# Mutating a nanobody against an acyl carrier protein

Target, an acyl carrier protein from Acidobacteriota: MSNQELTERVRGIIAASQHLAPEKVTADSTFEELGIDSLDGINILFAVESEFNINIPDDAAQSIRSVRDVVDGIAKLLDQGQEGQAALRA

Starting nanobody (VHH): QVQLAESGGGLVQPGGSLRLSCSASGGSSRIAIMGWYRQAPGKQRELVASIIVRWDNSTNYADSVKGRFTISRDNVEKRVYLEMNNLKPEDTAVYYCNAQGQYSEYWGQGTQVTVSS

Co-folded model of the target and the binder:
């Protein structure tokens, strides 16, 4: 999955969760700017984990402050899975 | 499954202090909120304090304990503490650790806190 595709899916999840038009959720939007409170942030993390079938480490979750932070975190986790698969086939 | 282990309860005189501890084990990476509830005989279980451990450590307190109780967490592990100061007879209850994930809620076995002369 390309980084652009991942970004678009994450933006969609956040926009749906927060009842925002997708155009208002940009890749560099901060959760503070979007009015996302602590409980909303947790629900977004749960939605992202379910969508991508991943487990975000707690230290990574605590570092998230923006849409880009979420995208970068997911990309790293998916890339680690791809590296493991490549190593097994090699 | 998540397992919660509480400690630190006991008997204390009015005005005294106690510190409760709760450790979560067995897959705690998805727990988002931890906290303490209490139940006195003949009363409903009520929230005492909670902390959003998986996000920004935002805390919430019952009005009856504000300024006297402090919830905190270990920086590394899923462990929370309740520091209880200036204890009153009305604080006498069984205190339960609680942990909440997306689709799950876990309770400890409870620890007795008794405030009496």
């Amino acid at each position: 999955m390309s980084n652009q595709e991942l970004t678009e899916r994450v933006r969609g999840i956040i926009a749906a969760s927060q009842h925002l038009a997708p155009e208002k959720v940009t890749a560099d939007s901060t959760f503070e700017e979007l009015g996302i409170d602590s409980l909303d942030g947790i629900n977004i993390l749960f939605a992202v984990e379910s969508e991508f079938n991943i487990n975000i480490p707690d230290d990574a979750a605590q570092s998230i402050r923006s849409v880009r932070d979420v995208v970068d975190g997911i990309a790293k986790l998916l890339d680690q899975g791809q590296e493991g698969q490549a190593a097994l086939r090699a | 499954q998540v397992q919660l282990a509480e400690s630190g309860g006991g008997l204390v005189q009015p005005g005294g202090s106690l510190r409760l501890s709760c450790s979560a084990s067995g897959g705690s990476s998805r727990i988002a909120i931890m906290g303490w509830y209490r139940q006195a005989p003949g009363k409903q279980r009520e929230l005492v304090a909670s902390i959003i451990v998986r996000w920004d450590n935002s805390t919430n307190y019952a009005d009856s304990v504000k300024g006297r109780f402090t919830i905190s967490r270990d920086n590394v592990e899923k462990r929370v503490y309740l520091e209880m100061n200036n204890l009153k007879p009305e604080d006498t209850a069984v205190y339960y650790c609680n942990a909440q994930g997306q689709y799950s809620e876990y309770w400890g076995q409870g620890t007795q806190v008794t405030v009496s002369s």

The site centers on a target helix carrying Ser38, the nonpolar Ile42, Leu45 and Phe46, and acidic Glu49. Target residues 55 to 64, including Asp58, run alongside it.

Numbering is sequential along each chain, and mutations always refer to the binder. Each mutant is compared with the parent, the best design so far. All structures and binding effects here are computed and await experimental testing.

## CDR2 and the acidic edge

Is p.Arg54Leu/Asn57Val expected to enhance or reduce affinity?

Prediction: Reduce it. In the parent's CDR2, Arg54 forms salt bridges with target Glu49 and Asp58 and hydrogen-bonds to the target's Ile56 backbone, while Asn57 has no steady partner. Leucine can make none of those bonds, which may be why no reliable pose emerges.

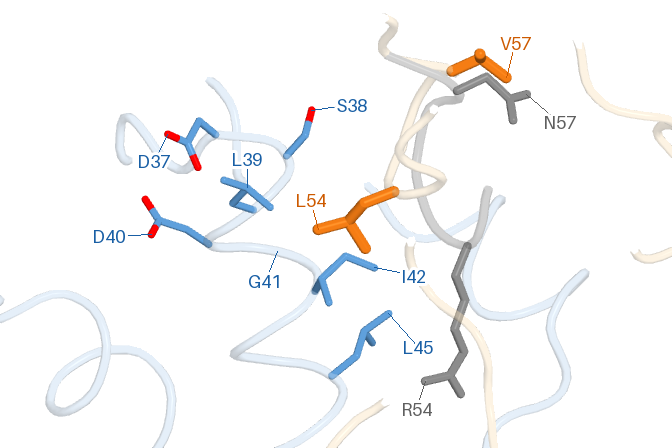
Mutant p.Arg54Leu/Asn57Val is laid onto the parent's pose near target Ser38, Ile42 and Leu45, with old side chains gray, new ones orange and target residues blue. These views use one predicted model apiece and draw its polar contacts as dashes; a bond that most other predictions lack is treated as absent in the text.

Is p.Arg30Lys/Ile52Leu/Asn57Val a good or bad idea for binding?

Prediction: Bad; binding drops. The parent's Arg30, in CDR1, pairs with target Glu49, and its Ile52, in CDR2, rests against target Ser38 and Ile42. Both replacements are conservative, yet the mutant's placement is uncertain, and no single mutation can be blamed.

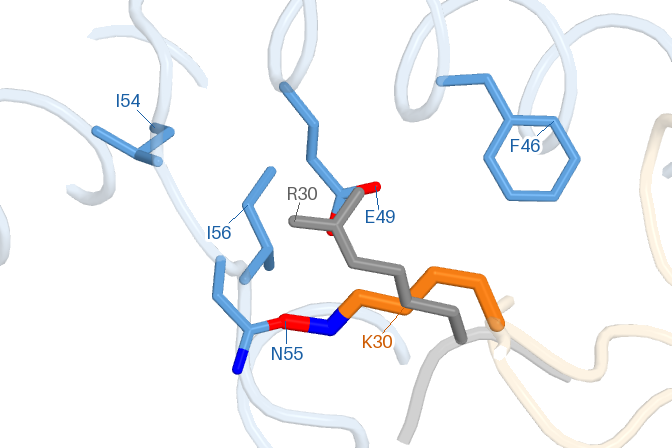
Mutation p.Arg30Lys is shown with target Phe46, Glu49 and Asn55.

What is the call on p.Arg54Leu alone: keep, cut or indifferent?

Prediction: Cut; binding worsens. Replacing this arginine is enough to leave the pose unresolved. This parent probably depends on its salt bridges to target Glu49 and Asp58.

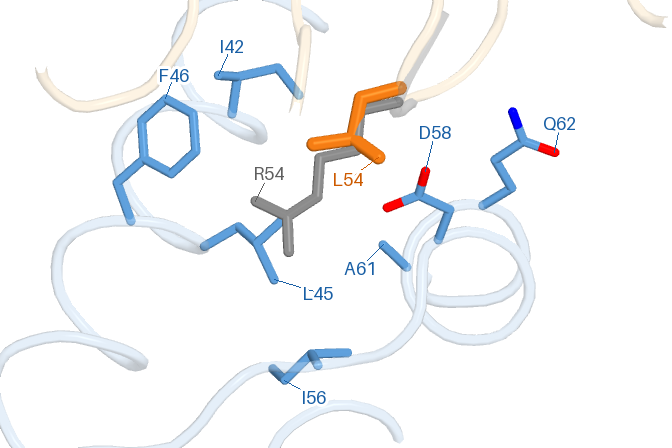
Mutation p.Arg54Leu is shown with target Phe46, Ile56 and Asp58.

## CDR2 and the nonpolar helix face

Is p.Ser29Arg/Arg30Lys/Asp56Phe likely to gain or lose affinity?

Prediction: Likely to gain, and this mutant becomes the parent. In CDR2, Asp56 hydrogen-bonded to target Ser38, whereas Phe56 lies against target Gly41, Ile42 and Leu45. Lys30 keeps the salt bridge to target Glu49. CDR1 position 29 stays marginal, grazing target Asn55 instead of Asp58.

The pose shifts, and binder Trp55 now reaches target Phe46 and Glu49. Binder Arg54 trades its bonds to target Ile56 and Asp58 for one to target Asn55, and binder Val53 loses its backbone bond to target Gln62. Covering nonpolar surface with a ring plausibly helps, though the three mutations share the credit.

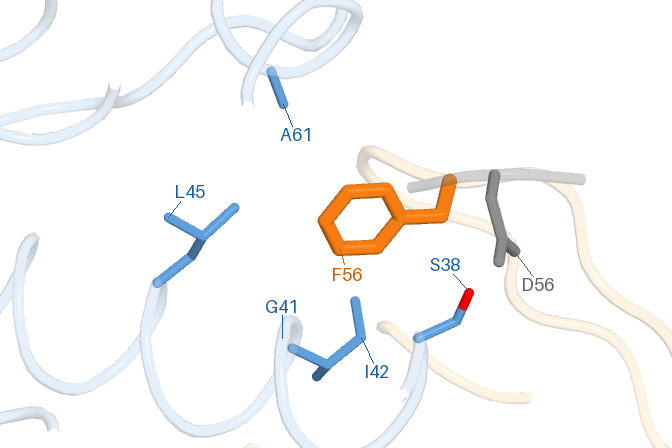
Mutation p.Asp56Phe is shown with target Gly41, Ile42 and Leu45.

Does p.Arg29Ser/Trp55Tyr/Phe56Trp give tighter, looser or the same binding?

Prediction: Looser. The parent's Trp55 and Phe56 sit together against target Ile42 and Leu45, while its Arg29 is peripheral. The mutant has no dependable pose, perhaps because shrinking one ring and enlarging the next spoils their fit.

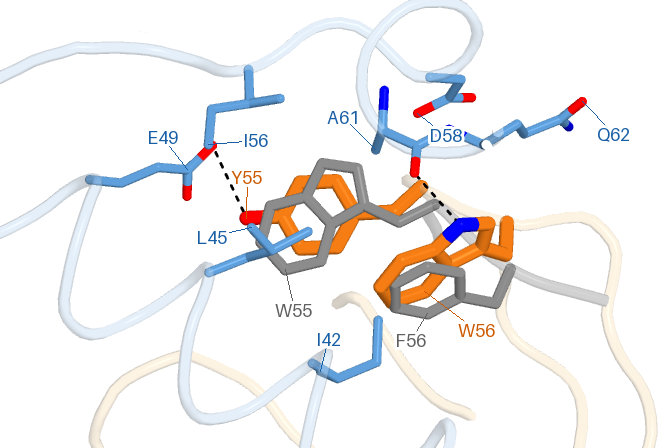
Mutations p.Trp55Tyr/Phe56Trp are shown with target Ile42, Leu45 and Ala61.

Should p.Arg54His/Ser58Tyr/Gly101Arg enhance or reduce affinity?

Prediction: Reduce it greatly, with no trustworthy pose. Histidine is shorter than the parent's Arg54 and mostly neutral, so it is a poor substitute opposite target Glu49. Binder Ser58 (CDR2) and Gly101 (CDR3) only brush target Ser38 and Phe46, and bulk at either could also interfere.

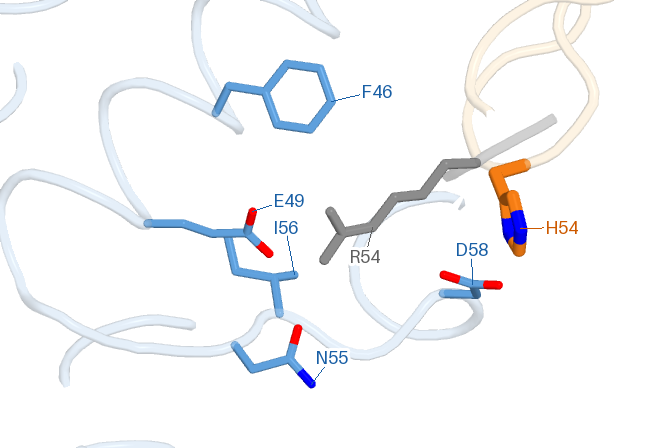
Mutation p.Arg54His is shown with target Glu49, Asn55 and Asp58.

Good idea or bad for binding: p.Arg29Ser/Phe56Asp/Gly101Asp?

Prediction: Bad; affinity falls. Binder Asp56 returns to target Ser38, giving up the ring's nonpolar packing, and neither Ser29 nor Asp101 finds a steady partner. The pose shifts, restoring the original bonds of binder Val53 and Arg54 but pulling Trp55 off target Phe46 and Glu49. This suggests that the packing is worth more than those bonds, although position 56 is not tested alone.

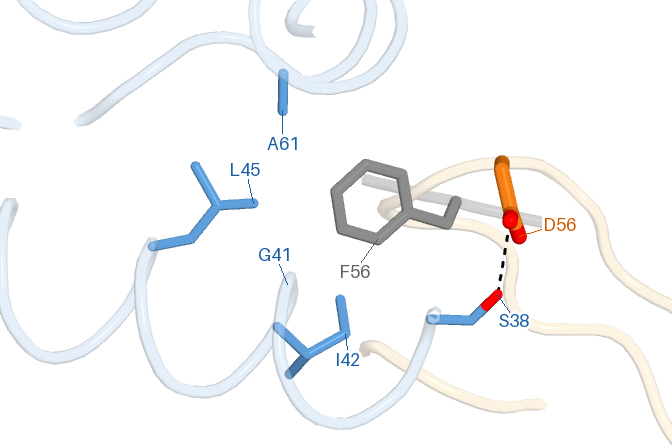
Mutation p.Phe56Asp is shown with target Ser38, Ile42 and Leu45.

Keep, cut or indifferent on p.Trp55Tyr alone?

Prediction: Cut; binding worsens sharply. The parent's Trp55 touches target Ile42, Leu45, Phe46, Glu49, Ile56 and Ala61, and hydrogen-bonds to the target's Ile56 backbone. Tyrosine yields no clear pose, probably because its smaller ring and differently placed donor cannot reproduce that fit.

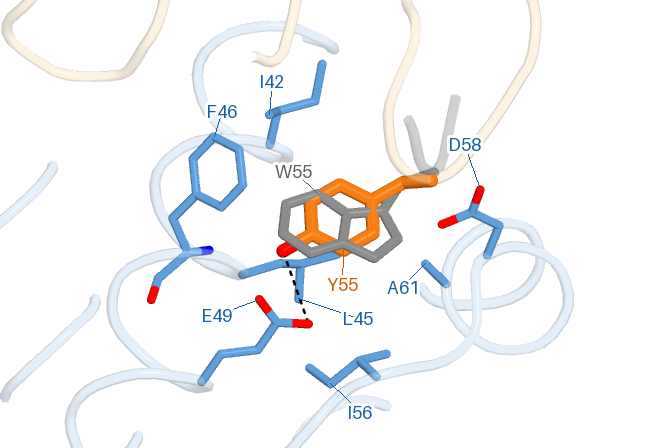
Mutation p.Trp55Tyr is shown with target Leu45, Phe46 and Ile56.

## CDR3 and CDR1 at the rim

Would p.Gly101Thr gain or lose affinity?

Prediction: It likely loses a great deal, and its pose is uncertain. Binder Gly101 only skims target Phe46, so contacts do not explain the size of the loss. CDR3 may need glycine's flexibility or small size here.

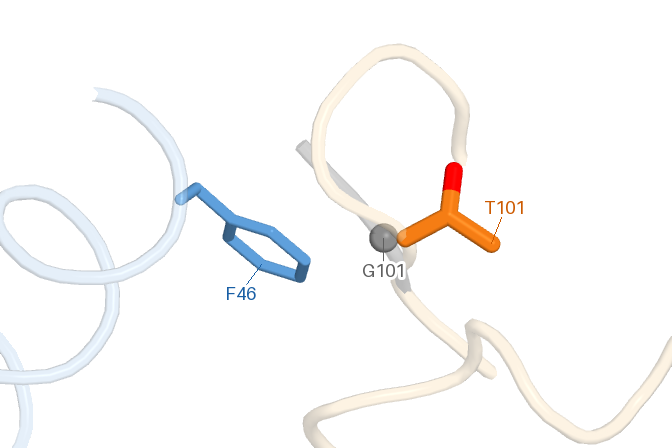
Mutant p.Gly101Thr is laid onto the parent's pose beside target Phe46.

What is the verdict on p.Ile33Thr: tighter, looser or the same?

Prediction: Looser. Both side chains at this CDR1 position just graze target Leu39, and binder Lys30 even gains contact with target Phe46. The contacts give no explanation, though isoleucine might support the binder's own loops.

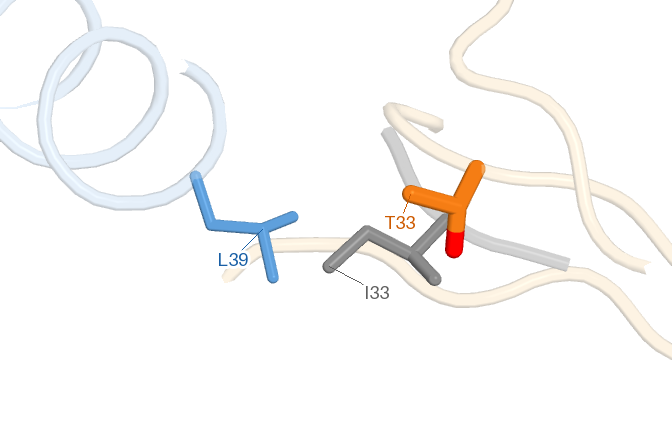
Mutation p.Ile33Thr is shown with target Leu39.

## The CDR2 tip

Is p.Arg29Tyr/Trp55Asn expected to raise or lower affinity?

Prediction: Lower it greatly, with no settled pose. The parent's Arg29 scarcely meets the target, so position 55 is the likelier cause. Asparagine can donate a hydrogen bond but cannot cover target Ile42, Leu45 and Phe46 as tryptophan does.

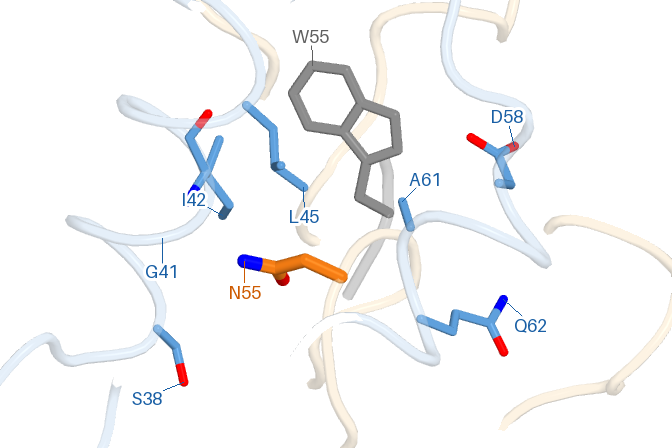
Mutation p.Trp55Asn is shown with target Ile42, Leu45 and Ala61.

Would p.Trp55Ile/Ser58His be good or bad for binding?

Prediction: Very bad; binding drops steeply and the placement is unreliable. Isoleucine is nonpolar but lacks tryptophan's broad face and its donor for the target's Ile56 backbone. Histidine also adds bulk where binder Ser58 brushed target Ser38, so the effects cannot be separated.

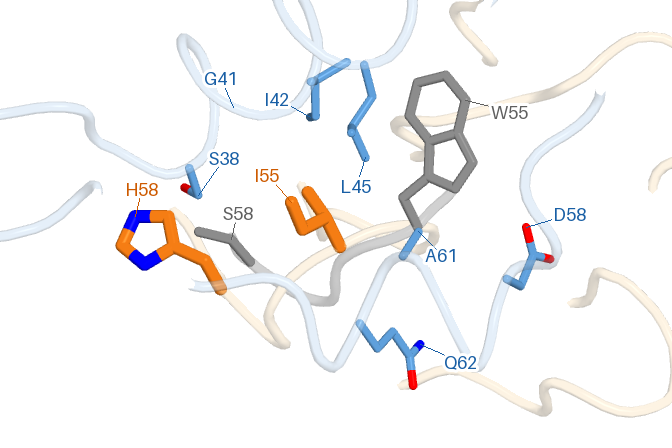
Mutations p.Trp55Ile/Ser58His are shown with target Ser38, Ile42 and Leu45.

And p.Arg54Lys/Phe56Leu: keep, cut or indifferent?

Prediction: Cut; binding is much weaker, without a credible pose. Lysine keeps the charge that binder Arg54 offers target Glu49, but changes its geometry. Leucine offers less surface than binder Phe56 to target Gly41, Ile42 and Leu45. Either change could matter.

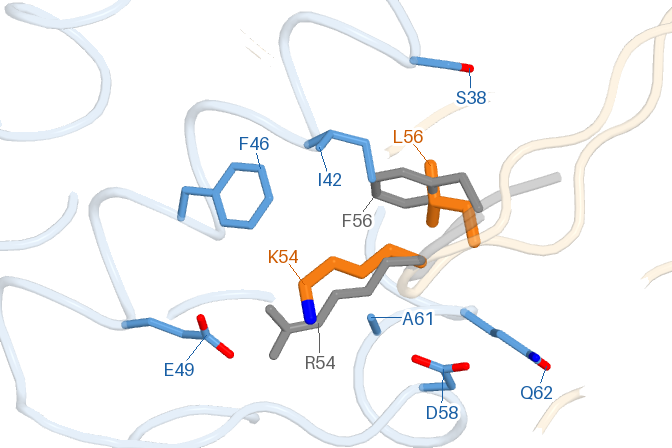
Mutations p.Arg54Lys/Phe56Leu are shown with target Ile42, Phe46 and Glu49.

On the current parent, is p.Arg54Leu likely to gain or lose affinity?

Prediction: Likely to gain, and it is carried forward. Binder Arg54 bonded to target Glu49 and Asn55, whereas Leu54 nestles against target Ile42, Phe46 and Asp58. Binder Trp55 adds a hydrogen bond to the target's Pro57 backbone, and its bond with target Asp58 becomes backbone to backbone.

The same mutation weakened predicted binding in the starting design. The shifted pose probably explains the reversal: arginine has already lost target Asp58, binder Lys30 still pairs with target Glu49, and nonpolar surface is within leucine's reach.

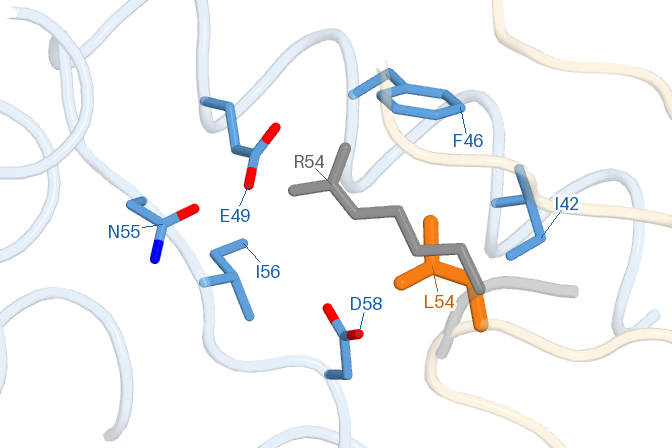
Mutation p.Arg54Leu is shown with target Ile42, Phe46 and Asp58.

## Around target Ser38

Tighter, looser or the same for p.Ile52Leu/Tyr103Asn/Ser104Asn?

Prediction: About the same, so the parent stays. Binder Leu52 keeps isoleucine's contact with target Ser38 but loses target Ile42. CDR3 positions 103 and 104 make no steady contact before or after, consistent with the flat result.

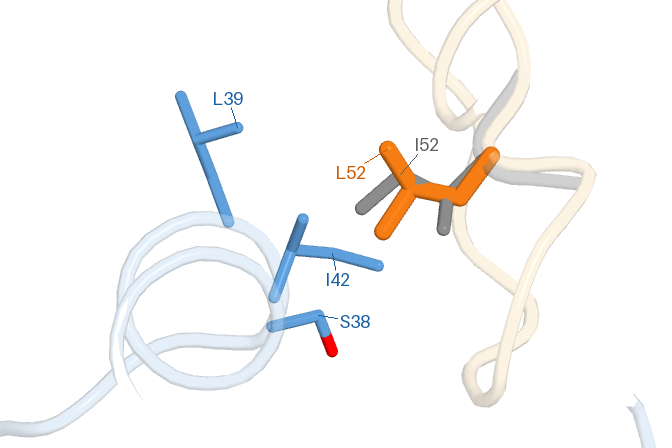
Mutation p.Ile52Leu is shown with target Ser38, Leu39 and Ile42.

Is p.Ile52Leu/Ser58Gly expected to enhance or reduce affinity?

Prediction: Enhance it, and both mutations are kept. Here binder Leu52 holds both target Ser38 and Ile42, while Gly58 gives up serine's faint contact. The backbone of binder Asn57 gains a hydrogen bond to target Ser38, although Trp55 loses its backbone bond with target Asp58. Glycine may let CDR2 settle against the helix, but it is not tested alone.

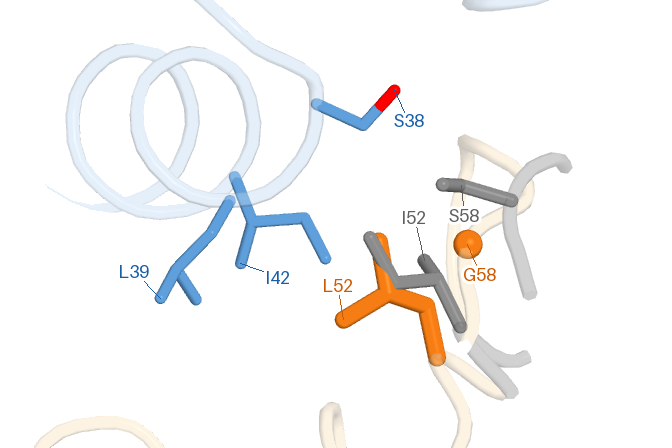
Mutations p.Ile52Leu/Ser58Gly are shown with target Ser38, Leu39 and Ile42.

## What this target wants

The best design carries p.Ser29Arg/Arg30Lys/Ile52Leu/Arg54Leu/Asp56Phe/Ser58Gly. It is predicted to bind far better than the starting nanobody, with moderate confidence in the interface.

Final sequence: QVQLAESGGGLVQPGGSLRLSCSASGGSRKIAIMGWYRQAPGKQRELVASILVLWFNGTNYADSVKGRFTISRDNVEKRVYLEMNNLKPEDTAVYYCNAQGQYSEYWGQGTQVTVSS

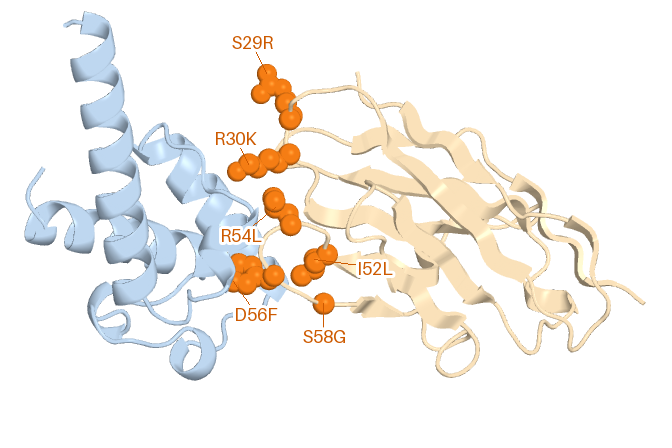
The final complex has the target in pale blue, the binder in pale orange and side chains that differ from the start as orange spheres.

The predictions favor nonpolar coverage of target Ile42, Leu45 and Phe46. Binder Trp55 is central, combining a broad ring with hydrogen bonds to the target backbone, and Phe56 packs beside it. Binder Leu52, Leu54, Ala32 and Gln102 complete the cover, but leucine at 54 is favored only once the pose has shifted.

At the edges, the predictions favor a positive side chain at binder position 30 for target Glu49, and glycine at 58, paired with Leu52, where the binder's Asn57 backbone meets target Ser38. They argue against replacing binder Trp55 or Gly101, and against threonine at 33. Aspartate, leucine or tryptophan at 56 and bulky residues at 58 also look unfavorable, though these appear only alongside other mutations.